The starting design is an antibody Fv that sits against the β-strands of a PilZ domain-containing protein, using all three VH CDRs and CDR-L1. Every structure and outcome described here is a model's prediction, plausible but untested by experiment.

Target sequence: MDDELRRARVPQGAQASFADVRVGVMRIGVGAGRALAQIAVRSPRGEDVLRVDLGDAIDLHGAGMLHVDDVEGEPGTSAGVVTFTFHPA

Starting design: VH: EVQLVQSGAEVKKPGESLKISCKGSGYNFNFYKTGWVRQMPGKGLEWMGIILALYGRPRYSPSFQGQVTISADKSITTAYLQWSSLKASDTAMYYCARQTKTSSEKGLDLWGQGTLVTVSS VL: DIVMTQTPLSSPVTLGQPASISCRSSQSVKDLFGKDGLSWLQQRPGQPPRLLIYEATKRASGVPDRFSGSGAGTDFTLKISRVEAEDVGVYYCMQYFQKPLTFGGGTKVEIK

The predicted pose of the binder on its target:
């Protein structure tokens, strides 16, 4: 059994690593009553930027699936945090 | 072989129940969302809803909320679309499709072969 | 919901000549980083849809380079530079920027 189901809270401007993939939370925006995050994904296999919402399931360059458990943000601030759970491949 | 394989065609009468299936293989099905798409005869495509089998929680297009049930069995990597009481207007081709949000977003990038459902009195 | 409007409804084309299909969204499908959540699907007669183009301009694996996508924001175009017999079918645009996912009404490409 894999003991490394990893959960992380990543503030805007911070990053976390999941296997060989680095995930940075670049910006959190608020629109239509919900918070959305822009993340950078970097690994030896490439570098991408994408928008993520609550409940998204992201294939992290084949290393596993990153689930977006929550996106928290306030209008007009740079404060915010994304909560992830990583499911290794 | 990366694929989605659907259950076979169905001929039903109004009022009958039906559950059709979509089995994923060749990839980690439980880590990807699987959606259902309706195509009425001679018409275009309509997104019905989606499920992440690992978590088991469906989301529906507002047009289909309360009209169908989407579910999954992660132990056999299978998604389902279900009606409790079919109507003639449910006559259509039904596709499952993988809806992934990768680092390079592609939308619906893998499709099943379709299940034709015919409902007639 | 984002309404996707395709034109033309039907595009009869002489074999070897170009085809051009337009798709307009009722609101922008561009994300914060300027990437468009817009794809093009091909449905050959009797077959399921197949992904051709994603992010408005990127060809999916195995798609011939005679297919190209262009546009941004709300206005998008699929071009087939030289139509072949195997290109007969219905083409759909689809936005995946937000739920529900929505499709254009389809454009039938046929050889005249």

Numbering is sequential along each chain; antibody residues are marked VH or VL, and unmarked residues belong to the target. VH Phe31, VH Leu54 and VH Tyr55 gather around His87, while VH Tyr32 hydrogen-bonds to Asp59 and VH Lys101 forms a salt bridge with Asp56. VL Asp31 rests against Arg51, and VL Phe33 against Gln38.

The first step, VH Phe31→His in CDR-H1, brings a large predicted loss. Phenylalanine lies against Met65, His87, Pro88 and Ala89, whereas the histidine variant cannot be placed reliably. A smaller, more polar ring may suit this partly hydrophobic patch poorly.

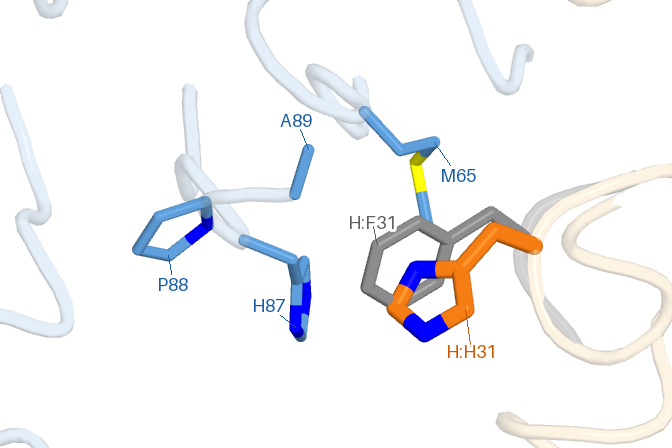
VH Phe31→His, overlaid on the earlier pose, with the old side chain gray, the new one orange, and target Met65, His87, Pro88 and Ala89 blue. In every panel, a dashed line is a polar contact in that particular model; the text counts only contacts that most of the models share.

VH Tyr55→Gln, in CDR-H2, gives a poorer predicted binder. Tyrosine contacts His67 and His87 and hydrogen-bonds to the latter. Glutamine touches and hydrogen-bonds to His67 but loses His87, suggesting that spanning both histidines matters.

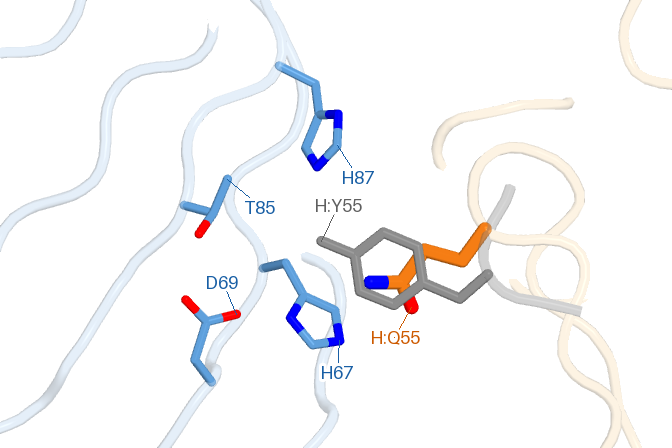
VH Tyr55→Gln beside target His67, Asp69, Thr85 and His87.

With VL Lys99→His, in CDR-L3, the design underperforms badly in silico. The lysine has no consistent contact with the target and the variant's placement is uncertain, so the contacts do not explain the loss.

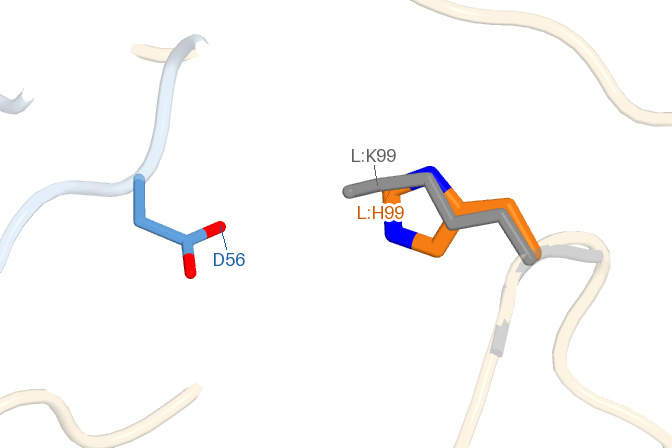
VL Lys99→His, overlaid on the earlier pose, with target Asp56.

VH Phe31→Met is predicted to be highly damaging. No dependable binding geometry emerges to replace the phenylalanine's packing around Met65 and His87. Methionine is hydrophobic but flexible, so hydrophobicity alone appears insufficient here.

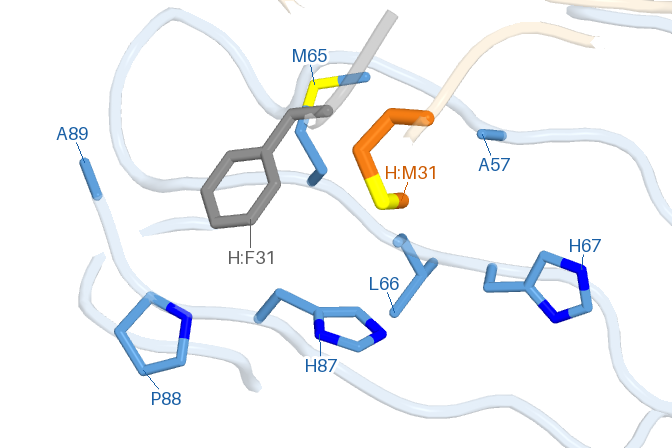
VH Phe31→Met with target Met65, His67, His87 and their neighbours.

VH Lys33→His, in CDR-H1, is predicted to be tolerated, with no gain, and is not kept. Lysine hydrogen-bonds to the Gly55 backbone, while histidine only grazes Gly55 and Ala57. That bond seems to contribute little.

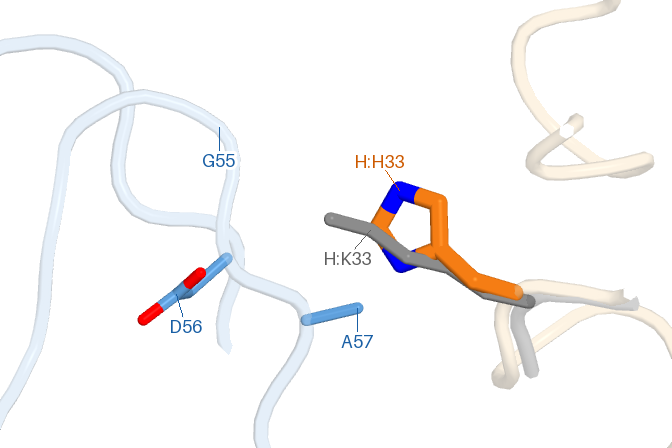
VH Lys33→His near target Gly55, Asp56 and Ala57.

After VL Phe33→Trp, in CDR-L1, the modelled interface deteriorates. Tryptophan retains the phenylalanine's contact with Gln38 and also reaches Arg51. The contacts show no obvious penalty, though the bulkier ring may fit less comfortably.

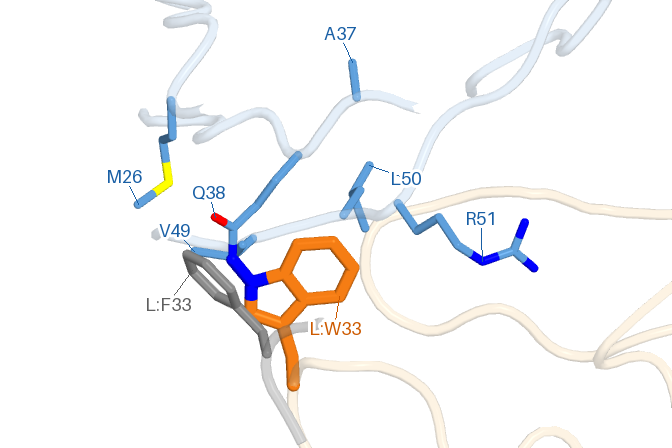
VL Phe33→Trp with target Ala37, Gln38, Arg51 and nearby residues.

VL Asp31→Tyr, in the same loop, yields a far poorer predicted binder. Aspartate lies against Arg51, but the tyrosine variant has no well-defined position on the target. A small acidic side chain plausibly suits the positive arginine better than a large neutral ring.

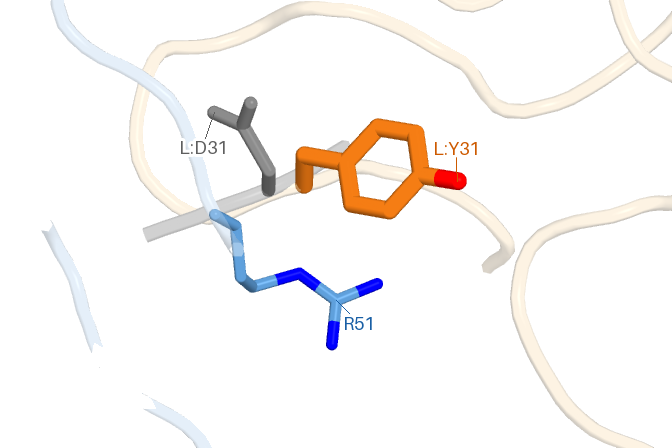
VL Asp31→Tyr and target Arg51.

VL Leu32→Pro, also in CDR-L1, produces a predicted gain and replaces the starting design as the best design so far. Leucine makes no persistent contact, whereas proline settles against Gly29, Val30, Gly31 and Leu36. Glycines leave a strand's backbone accessible, which may suit proline's compact ring, and proline could also restrain the loop in a useful shape.

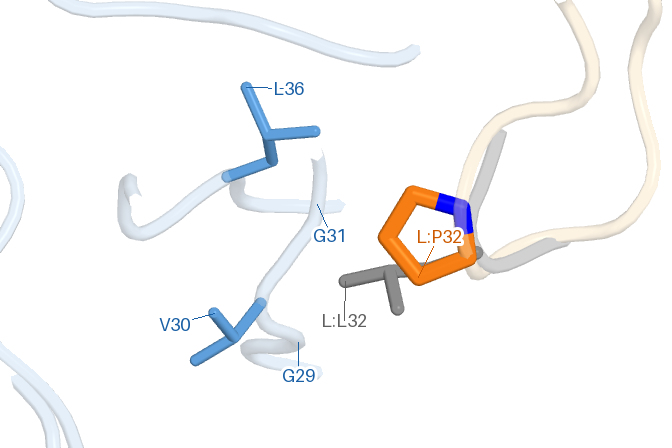
VL Leu32→Pro, with the old binder overlaid on the new pose, beside target Gly29, Val30, Gly31 and Leu36.

Added to this design, VH Phe31→Trp is predicted to be advantageous, and the best design so far now carries both mutations. Phenylalanine here contacts Gly64, Met65, His87 and Ala89; tryptophan gives up His87, keeps the rest and adds Asp59 and Gly62. Its broad indole probably covers this glycine-rich surface more fully, consistent with a preference for a large hydrophobic ring that neither histidine nor methionine supplies. A close approach between the positive charges of VH Lys101 and target Arg51 also disappears, which may help.

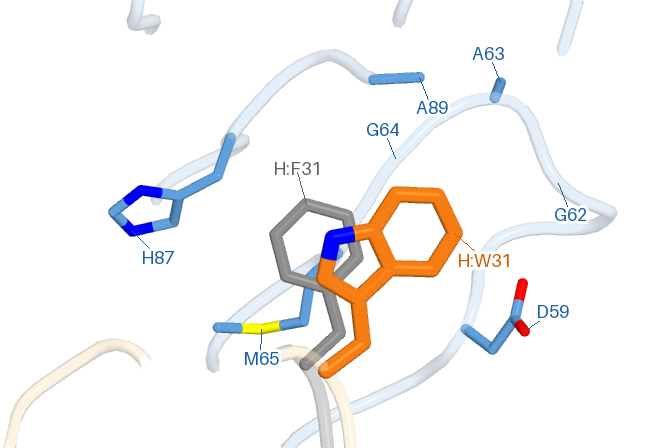
VH Phe31→Trp among target Asp59, Gly62, Gly64, Met65, His87 and Ala89.

VH Leu54→Phe, in CDR-H2, performs about as well in silico as the best design so far and is not adopted. Phenylalanine adds Met65 to the leucine's contact with His87, and VH Asn28 gains a hydrogen bond to Asp59, without evident benefit.

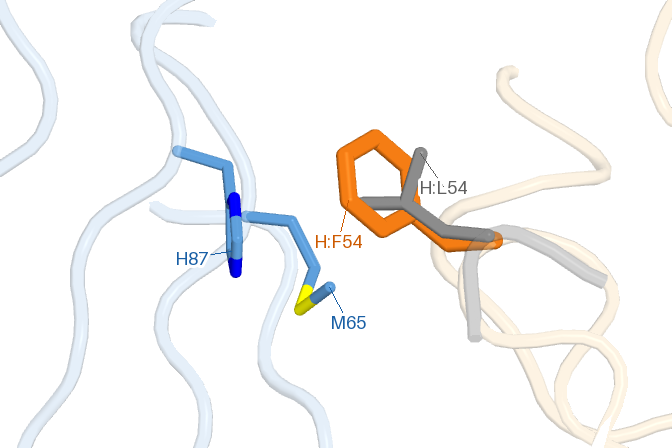
VH Leu54→Phe beside target Met65 and His87.

With VH Leu52→Gln, in the same loop, the modelled interface deteriorates sharply. Both side chains rest on Ala57, and VH Tyr55 gains contact with Met65, but VH Tyr32 loses its hydrogen bond to Asp59. A polar amide may be a poor partner for alanine's methyl group and may unsettle that bond.

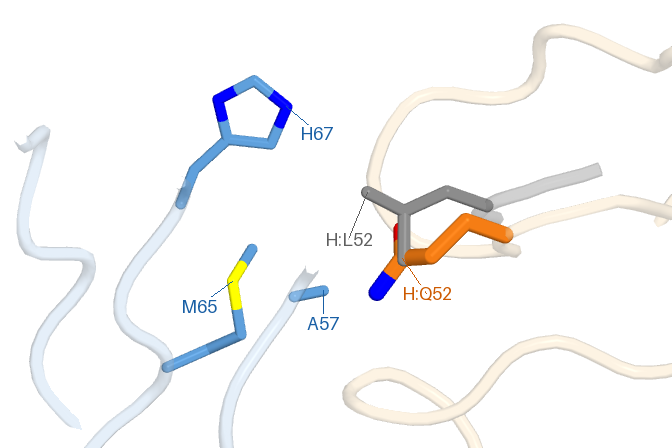
VH Leu52→Gln with target Ala57, Met65 and His67.

VH Lys33→Trp is predicted to be neutral, so lysine stays. Tryptophan preserves the hydrogen bond to the Gly55 backbone, and VL Phe97 gains packing against Arg34. Together with the histidine result, this suggests a permissive position.

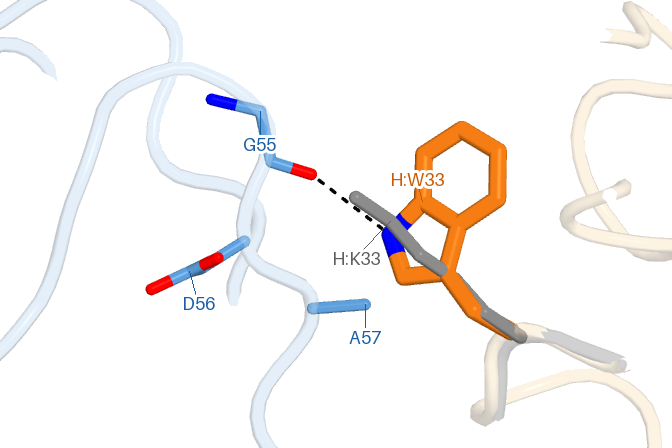
VH Lys33→Trp near target Gly55, Asp56 and Ala57.

VL Phe97→Tyr, in CDR-L3, brings no appreciable predicted gain or loss and is not carried forward. Either residue contacts Ala32 and hydrogen-bonds through its own backbone to Arg34. Tyrosine adds a hydrogen bond to the Ala32 backbone, perhaps merely replacing one with water.

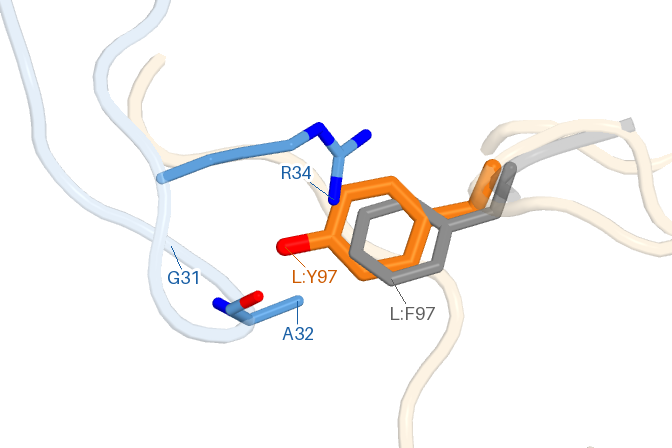
VL Phe97→Tyr beside target Gly31, Ala32 and Arg34.

VH Tyr55→Thr underperforms in silico. The tyrosine's packing against His67 and His87 and its hydrogen bond to His87 vanish, with no stable contact in their place. Like glutamine, threonine seems unable to bridge the histidines.

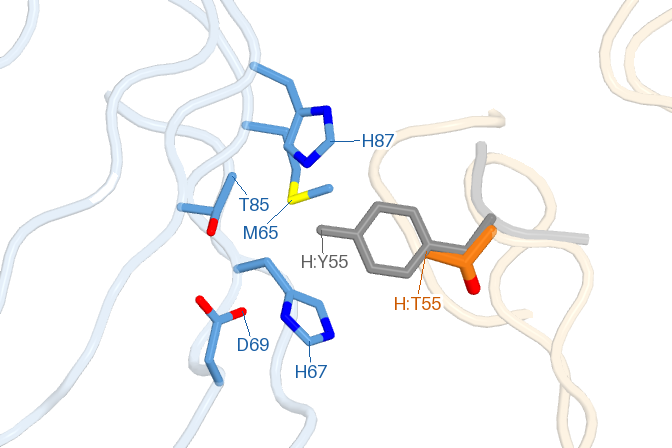
VH Tyr55→Thr with target Met65, His67, Asp69, Thr85 and His87.

VH Lys101→Ile, in CDR-H3, causes a large predicted loss. In the best design so far, lysine only brushes Ala57 and Ile58. Isoleucine lies against Asp56, while VL Asp31 gains packing with Leu36 and VL Phe97 with Arg34. Replacing a positive charge with a hydrocarbon beside an aspartate may be costly, although the contacts do not establish this.

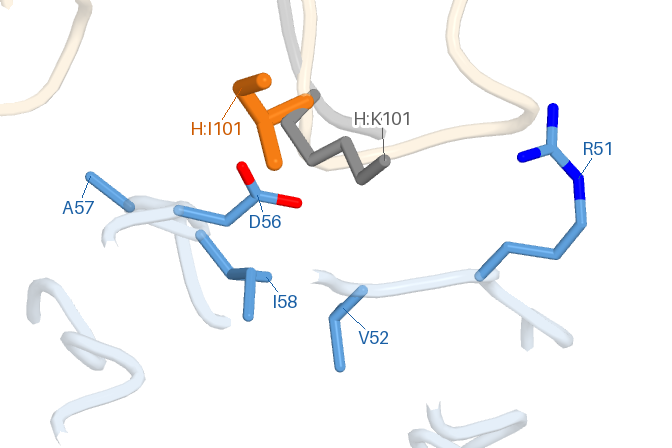
VH Lys101→Ile near target Arg51, Val52, Asp56, Ala57 and Ile58.

VH Leu52→Phe makes a much poorer predicted binder. The ring extends beyond the leucine's partner, Ala57, to Met65 and His67, and VL Asp31 and VL Phe97 again gain packing with Leu36 and Arg34, respectively. However, VH Tyr32 loses both its hydrogen bond and its packing with Asp59. Glutamine costs the same bond, which suggests that leucine's fit allows the tyrosine to engage.

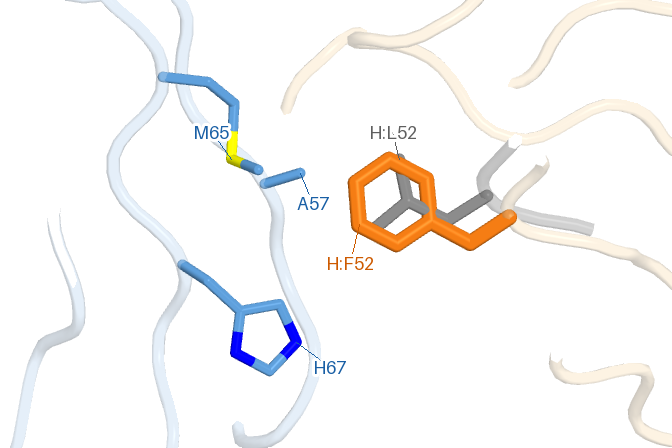
VH Leu52→Phe with target Ala57, Met65 and His67.

The best design overall combines VL Leu32→Pro with VH Phe31→Trp. It far outperforms the starting design in silico, and its interface is modelled with confidence.

Final design: VH: EVQLVQSGAEVKKPGESLKISCKGSGYNFNWYKTGWVRQMPGKGLEWMGIILALYGRPRYSPSFQGQVTISADKSITTAYLQWSSLKASDTAMYYCARQTKTSSEKGLDLWGQGTLVTVSS VL: DIVMTQTPLSSPVTLGQPASISCRSSQSVKDPFGKDGLSWLQQRPGQPPRLLIYEATKRASGVPDRFSGSGAGTDFTLKISRVEAEDVGVYYCMQYFQKPLTFGGGTKVEIK

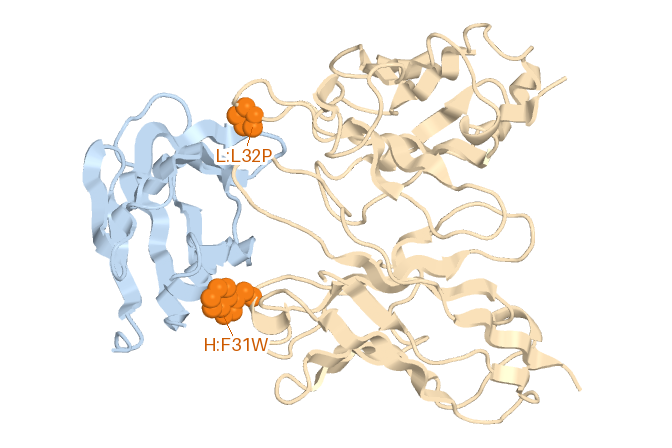
The final complex, with the target pale blue, the binder pale orange, and VH Trp31 and VL Pro32 as orange spheres.

Against this target, the predictions favor a broad aromatic side chain at VH position 31, covering the surface around Gly62, Gly64 and Met65, and a compact proline at VL position 32, against Gly29, Val30 and Leu36. They also favor keeping VH Tyr55 across His67 and His87, VH Tyr32 bonded to Asp59, and the medium-sized aliphatic VH Leu52 on Ala57. In the final model, VL Phe33 lies across the strands around Gly29 and Gln38, while the acidic VL Asp31 and VL Glu55 form salt bridges with Arg51.

VH positions 33 and 54 and VL position 97 accept the replacements tried without predicted benefit. The predictions disfavor histidine or methionine at VH position 31, shorter nonaromatic residues at VH position 55, glutamine or phenylalanine at VH position 52, and added bulk at VL positions 31 and 33. VH Lys101 and VL Lys99 appear worth retaining despite little direct contact. Extra contacts alone do not make a better predicted binder, particularly when they come at the expense of the bond between VH Tyr32 and target Asp59.